# Substitutions in a nanobody against a Bacteroides nucleotidyltransferase domain

The target was a nucleotidyltransferase domain-containing protein from Bacteroides.

Target sequence: MKYGLEEQTLQTIFLIFGKYPEVEEVILYGSRAKGNFKPFSDIDITLKGKISPETLLSINCAFSESSLPYLFDISIFNDLNNQNLIDHINRWGKVIYTAASTDISANQP

Starting nanobody, numbered sequentially along its chain: QVQLVETGGGLVQPGGSLRLSCTASGFLFFFANMHWVRQAPGKGLEWLSSIRGPRGIISYADSVKGRFTISRDNAKNTLYLQMNSLQPDDTAVYFCARMFGSFIDFGDAYWGQGTQVTVSS

Here is the predicted structure of the unmutated complex.
């Protein structure tokens, strides 16, 4: 269990993002990244990549239609212009997924 | 590009009602966590209410439960606060905010300019 999330929950998150090659990195931030979350805390995510508004909408719809019992707050990092938020993400953010690194350690026989 | 514009403030007598509006642009309004916050003269920021995510999960501060109702119109990208039974200590500047994170942190938000509500006879 990482960030207060079961491994199966993380795998479902990764499977969803894997359908969108425009997503280069997925960064978890907020209370789950800091370690001060509550059991039902939102999952705060910001994305790096050349992500169109249509792709962002599709990603949000995919999470909303999933069976995951969490609220997802999903933004595009390069569209953020609140410096306190950017500083928080830079300080506490955790890269949980990369498009070129579909869990490289799991590829070892 | 995030813009939040509050309207609907004004002068009202004790026991009266006002409806505040907040028009939003520059983000996916339906999926956002939207909040109302107020600041009374000489006081700090006080969180009042939120409506969160596509399911619209609503929360209220104890100080406003039963008197204030948050709602939204996703077709108009507009957040509302219906305020009833207003008293003089509800006098404040009222802000809408798009907040980030799973806890309220006023430094990690986009804010409107605020709208003044004054409750006095």
């Amino acid at each position: 269990m990482k960030y207060g999330l079961e491994e199966q929950t993380l795998q479902t998150i990764f499977l969803i993002f894997g359908k969108y090659p425009e997503v280069e990195e997925v960064i978890l931030y907020g209370s789950r990244a800091k370690g001060n979350f509550k059991p039902f805390s939102d999952i705060d995510i910001t994305l790096k990549g050349k992500i169109s508004p249509e792709t962002l909408l599709s990603i949000n719809c995919a999470f909303s239609e999933s069976s995951l019992p969490y609220l997802f707050d999903i933004s595009i990092f390069n569209d953020l212009n609140n410096q306190n938020l950017i500083d928080h993400i830079n300080r506490w953010g955790k890269v949980i997924y990369t498009a070129a690194s579909t869990d490289i350690s799991a590829n070892q026989p | 590009q995030v813009q939040l514009v509050e309207t609907g403030g004004g002068l009202v007598q004790p026991g009266g009602s006002l409806r505040l509006s907040c028009t939003a642009s520059g983000f996916l309004f339906f999926f956002a966590n939207m909040h109302w916050v107020r600041q009374a003269p000489g006081k700090g920021l006080e969180w009042l209410s939120s409506i969160r995510g596509p399911r619209g999960i609503i929360s209220y501060a104890d100080s406003v439960k039963g008197r204030f109702t948050i709602s939204r119109d996703n077709a108009k990208n507009t957040l509302y606060l219906q305020m009833n039974s207003l008293q003089p200590d509800d006098t404040a500047v009222y802000f809408c905010a798009r907040m980030f994170g799973s806890f309220i942190d006023f430094g990690d938000a986009y804010w409107g300019q605020g709208t003044q509500v004054t409750v006095s006879s």

All structures and outcomes here were predicted by computation, and none was tested experimentally.

## Step 1: F31M + F100G + Y110W

Three aromatic binder residues were replaced. F31 in CDR1 had rested against target L57, N60 and C61. In CDR3, F100 had met target L80 and L85, and Y110 had hydrogen-bonded to target N81.

When these substitutions were modeled, the complex was destabilized, so the starting nanobody remained the working design. No reliable pose emerged to show which change mattered.

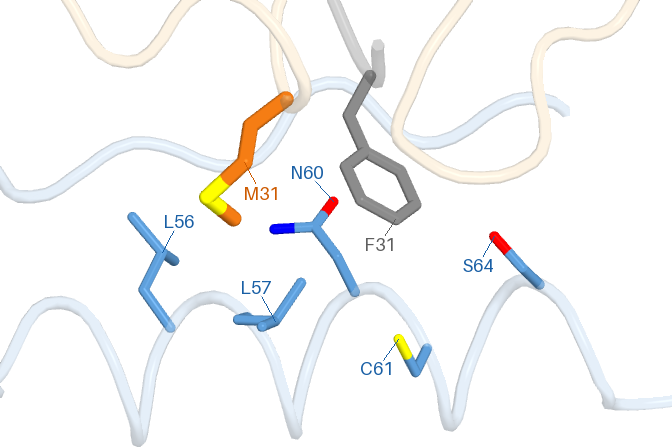
F31M near target L56, L57, N60, C61 and S64, with the old side chain gray, the new one orange and target residues blue. Throughout, dashed lines are the polar contacts of just the one model drawn; the text counts only contacts that most of the models share.

## Step 2: R98K

R98 in CDR3 had formed a salt bridge with target D73.

Bearing R98K, the binder was predicted to bind less strongly, and its placement became uncertain. Lysine kept the charge, so arginine's reach or forked guanidinium group probably mattered.

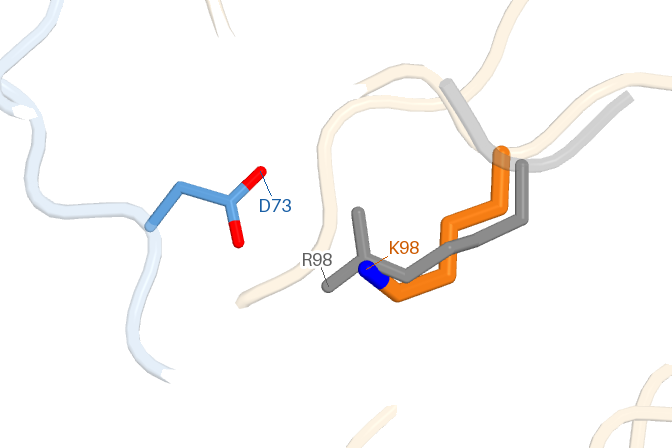
R98K beside target D73.

## Step 3: S102K + G107H + D108T

In CDR3, S102 had hydrogen-bonded to target S31 and D44, the G107 backbone had bonded to target N84, and D108 had lain against target L85.

Due to these substitutions, the predicted interaction was undermined. No dependable pose resulted, though lysine may have been too long for the serine's site.

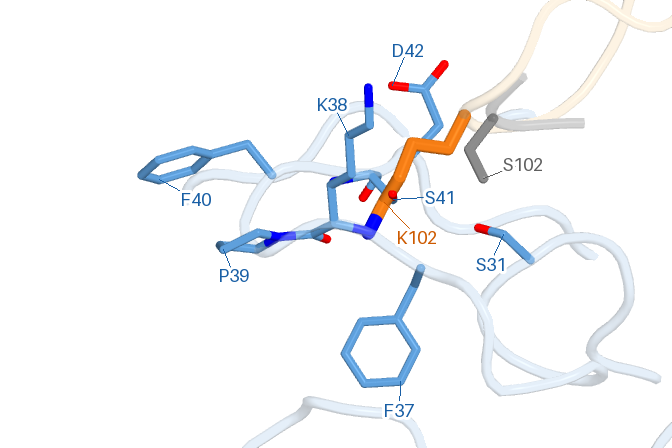
S102K laid onto the earlier pose, near target S31, S41 and D42.

## Step 4: F103D + G107A + D108N

F103 in CDR3 had leaned on target S31, while binder G107 and D108 had met target N84 and L85, respectively.

Under these substitutions, predicted binding was far better, and the variant became the working design. Binder D103 made no lasting contact. A107 packed against target N84 and made a backbone bond to target N82, while N108 hydrogen-bonded to the target L85 backbone. An amide can donate a hydrogen bond where a carboxylate cannot, which may have helped, although this step isolated no substitution.

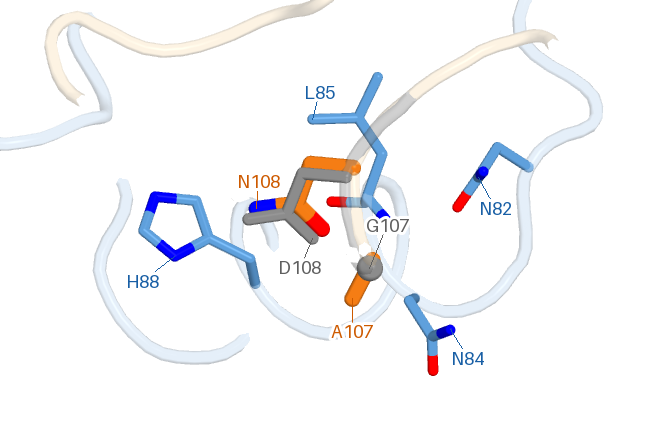
D108N and G107A beside target N82, N84, L85 and H88.

## Step 5: N108M

Binder N108 had touched target L85 and bonded to its backbone.

For the complex, N108M was predicted to be roughly affinity-neutral, and asparagine stayed. Methionine spread across target N84, L85 and H88, and binder A107 gained a backbone bond to N84. These gains perhaps offset losing the L85 bond and binder S102's side-chain bonds to target S31 and D44.

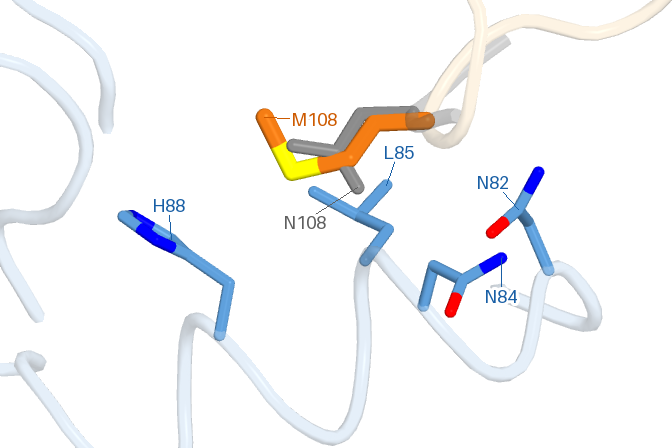
N108M beside target N82, N84, L85 and H88.

## Step 6: G101S + S102A + N108S

G101 in CDR3 had grazed target Y29, D44 and D73. Binder S102 had bonded to target S31, D42 and D44, and N108 to target L85.

The modeled complex was likely looser than with the working design. Binder S101 bonded to target D44, but A102 only brushed it, and S108 touched target L85 without bonding. The lost hydrogen bonds plausibly outweighed those gained.

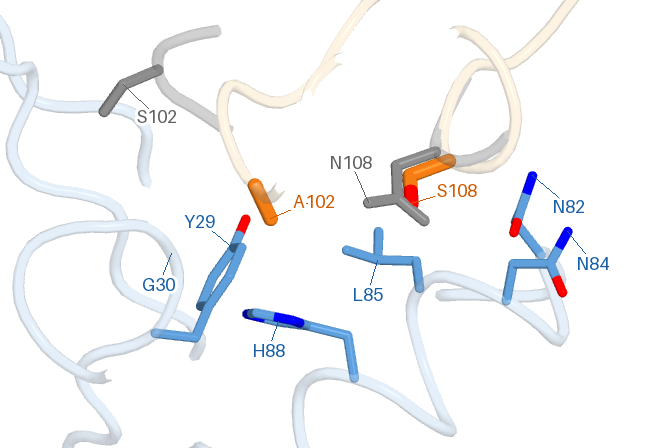
S102A and N108S, with the old binder laid onto the new pose, near target Y29, G30, N84 and L85.

## Step 7: L28H + A107T + A109H

L28 in CDR1 had nestled against target L56 and L57. The backbones of A107 and A109 in CDR3 had both bonded to target N82.

When this variant was modeled, the complex was greatly destabilized. Binder H28 kept only target L56, T107 bonded to target N84 instead, and H109 retained its bond. Binder S102 also lost its bonds to target D42 and D44. Poorer hydrophobic packing and a disturbed CDR3 may both have contributed.

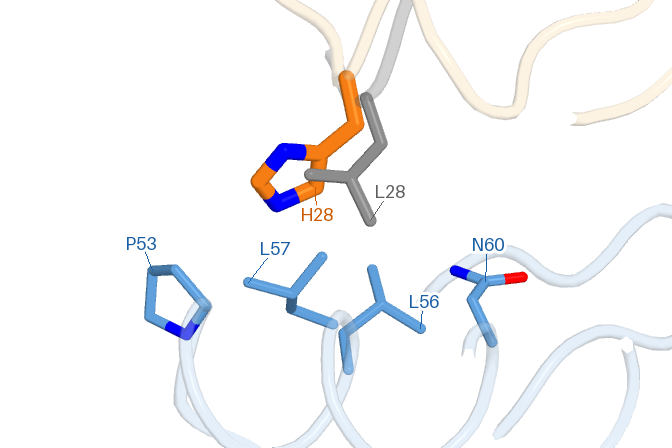
L28H beside target P53, L56, L57 and N60.

## Step 8: P54G + I57Y + A107G

In CDR2, P54 and I57 had lightly touched target S64 and L71, respectively. Binder A107 had engaged target N82 and N84.

Bearing these substitutions, the binder was expected to bind far less strongly. Its Y57 settled against target L71, but G54 had no stable contact and G107 only skimmed target N82 and N84. Two new glycines may have made the loops too flexible.

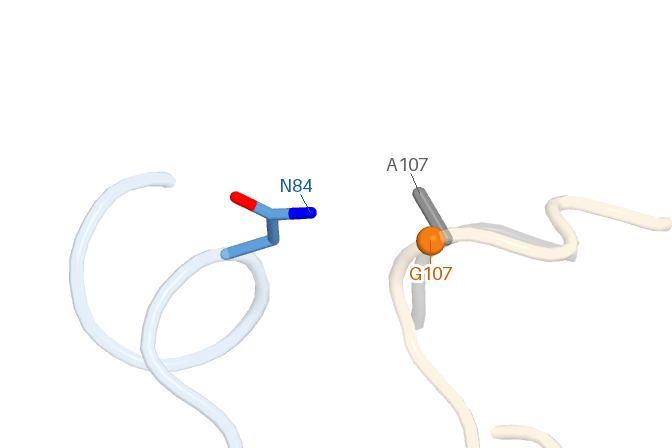
A107G beside target N84.

## Step 9: F100L + G101Y + S102R

Binder F100 had covered target L80 and L85, G101 had sat near target Y29, D44 and D73, and S102 had bonded to target S31, D42 and D44.

Due to these changes, the computed interaction was severely undermined. No trustworthy pose was found, so crowding by tyrosine and arginine remained only a plausible explanation.

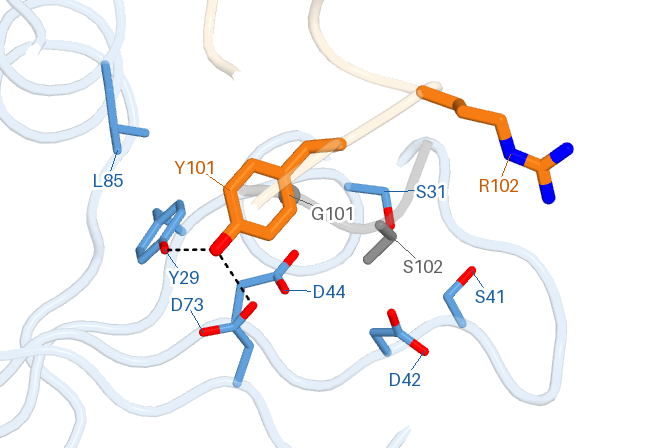
G101Y and S102R near target Y29, S31, D42, D44 and D73.

## Step 10: A107N + N108W + A109D

Both binder alanines had made backbone bonds to target N82, flanking N108 on target L85.

Under these substitutions, modeled binding was worse. Binder N107 now touched target L85, W108 bonded to target N82, and D109 to the target N81 backbone, suggesting that the loop had slipped by one residue. Despite new contacts elsewhere, the salt bridge from binder R98 to target D73 broke, which was probably costly.

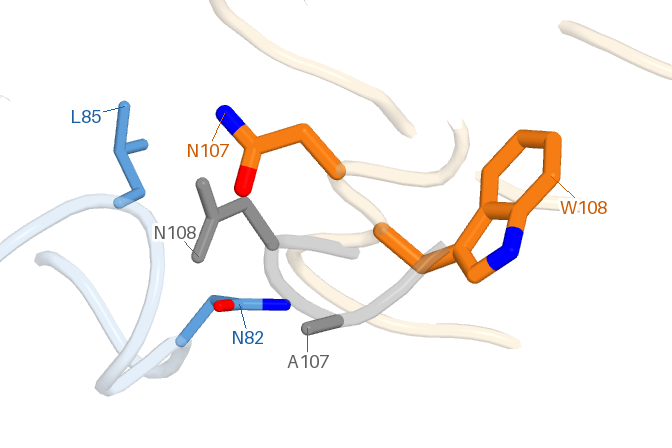
N108W and A107N, with the old binder laid onto the new pose, near target N82 and L85.

## Step 11: G101S + S102L + A107G

Binder G101 had lain near target D44, S102 had bonded to target S31, D42 and D44, and A107 had rested on target N84.

For the complex, this combination was predicted to be strongly affinity-reducing. Binder S101 scarcely reached target D44, L102 merely leaned on target D42, and G107 made backbone bonds to target N82 and N84. Losing S102's hydrogen bonds was a likely contributor.

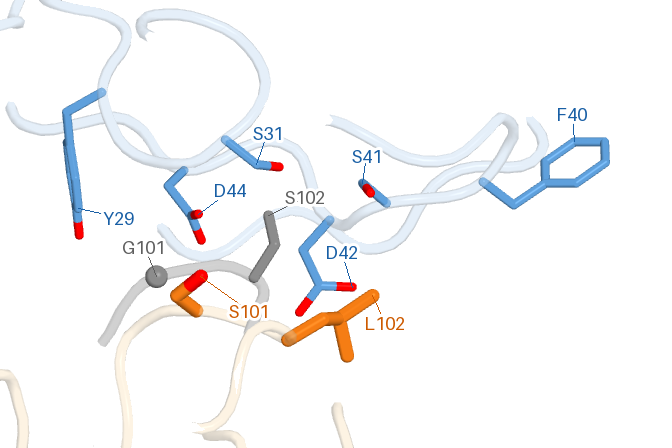
S102L and G101S near target Y29, S31, S41, D42 and D44.

## Step 12: R98G + G101A + A109T

Binder R98 had paired with target D73, G101 had grazed that same aspartate, and A109 had bonded to target N82.

The computed complex was likely far looser than with the working design. It had no well-defined pose, but removing the salt bridge was a reasonable suspect, given step 2.

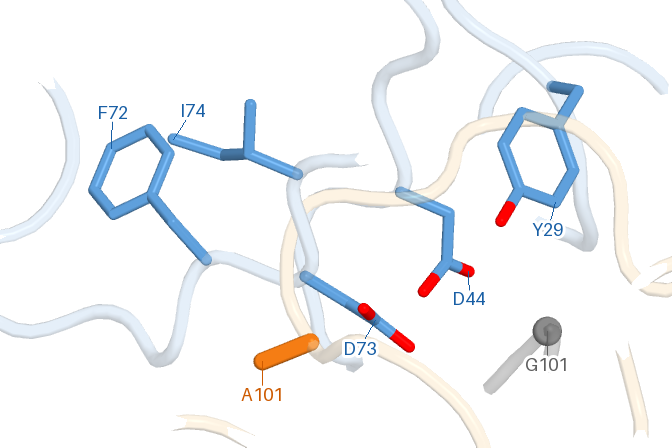
G101A laid onto the earlier pose, near target Y29, D44 and D73.

## Step 13: R98Y + G101L + N108D

Binder R98 had held target D73, with G101 nearby, while N108 had bonded to target L85.

When these substitutions were modeled, the complex was destabilized. The pose shifted: binder Y98 hardly met target D73, L101 lay against target Y29, L85 and H88, and D108 bonded to target N84. Binder F100 left target L80 and L85. The new contacts apparently could not replace the old anchors.

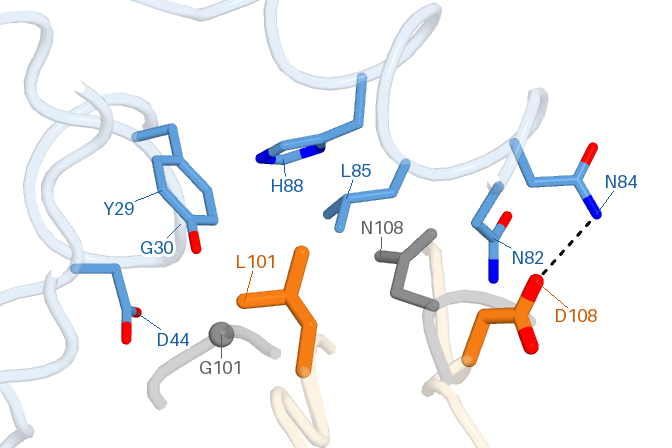
G101L and N108D near target Y29, D44, N84, L85 and H88.

## Step 14: N108D

Binder N108, hydrogen-bonded to the target L85 backbone, was changed alone.

Bearing N108D, the binder was predicted to bind far less strongly. Aspartate still touched target L85 but lost the bond, and binder S102 lost its bonds to target D44, although binder G101 and A107 gained backbone bonds. Since asparagine and aspartate are similar in size, the negative charge was the likely problem; uncharged methionine had also lacked the L85 bond without a comparable penalty.

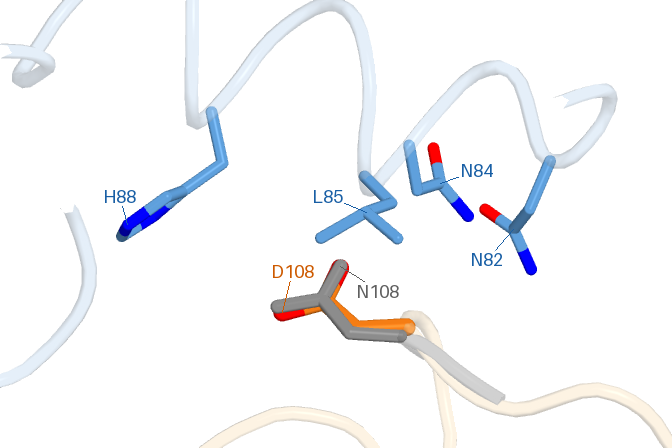
N108D beside target N82, N84, L85 and H88.

## Step 15: P54D + S102L + N108D

Binder P54 had brushed target S64, S102 had bonded to target S31, D42 and D44, and N108 to target L85.

Due to these substitutions, the predicted interaction was badly undermined. Binder D54 gained a bond to target S64, but L102 touched only target G30, D108 made glancing contacts, and A107 lost its hold. N108D had been costly alone, so its partners' effects were unclear.

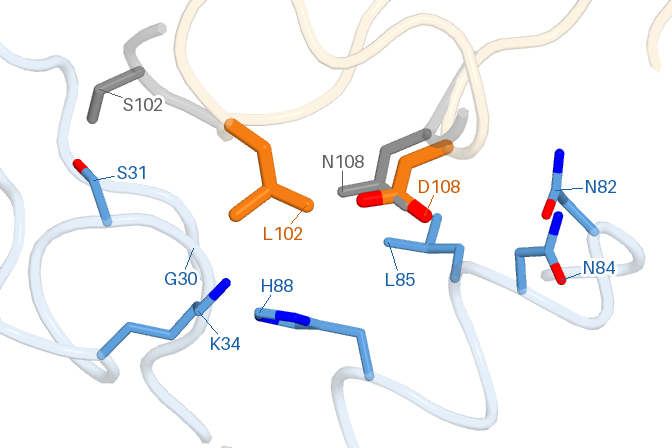
S102L and N108D, with the old binder laid onto the new pose, near target G30, S31, N82 and L85.

## Step 16: N108H

Binder N108 had contacted target L85, within a helix.

Under N108H, predicted binding was better, and the substitution was kept. Histidine packed across target N84, L85 and H88, while binder Y110 lost its packing against target N82. Methionine had reached the same three residues without benefit, so the rigid, polar ring may have suited this partly polar surface better.

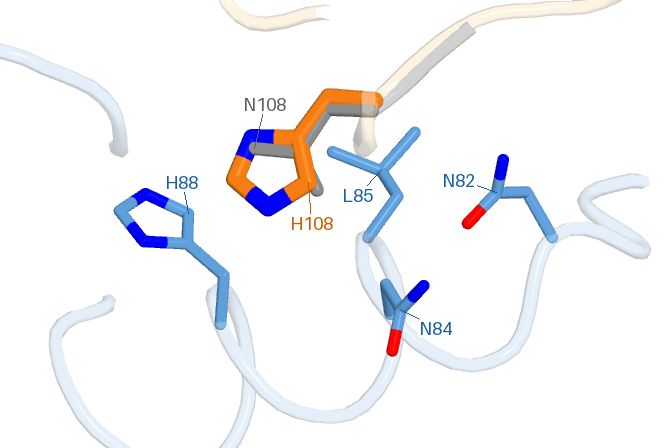
N108H beside target N82, N84, L85 and H88.

## What the predictions favored

The best design carried F103D + G107A + N108H, with the histidine replacing the original D108 by way of asparagine. It was predicted to bind far better than the start.

Final sequence: QVQLVETGGGLVQPGGSLRLSCTASGFLFFFANMHWVRQAPGKGLEWLSSIRGPRGIISYADSVKGRFTISRDNAKNTLYLQMNSLQPDDTAVYFCARMFGSDIDFAHAYWGQGTQVTVSS

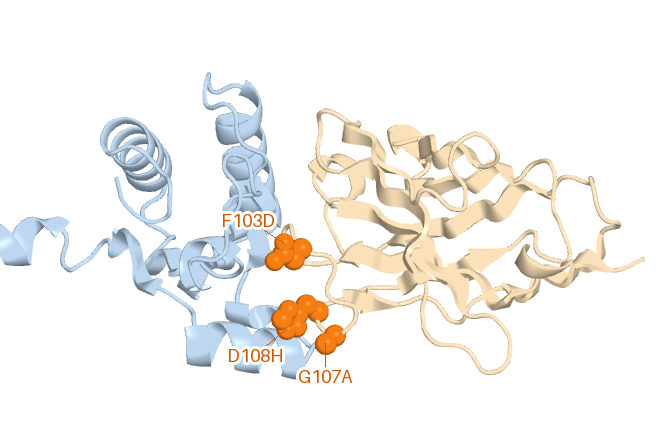
The final complex, with the target pale blue, the binder pale orange and side chains differing from the start as orange spheres.

Single substitutions gave the clearest lessons. The predictions favored arginine at binder position 98, opposite target D73. At binder position 108 they favored histidine, then asparagine or methionine, with aspartate far behind.

Combined substitutions gave weaker support for binder glycine at 101, serine at 102 beside target D42 and D44, and alanines at 107 and 109, whose backbones bonded to target N82. The best design also kept hydrophobic L28 and F31 around target L57, F100 on target L80 and L85, and Y110 on target N81. Binder N33 and R52 engaged target D42 but were never varied.

Overall, the predictions favored preserving these anchors while avoiding negative charge at binder position 108, bulky side chains at 101 and 102, and replacement of R98, even by lysine.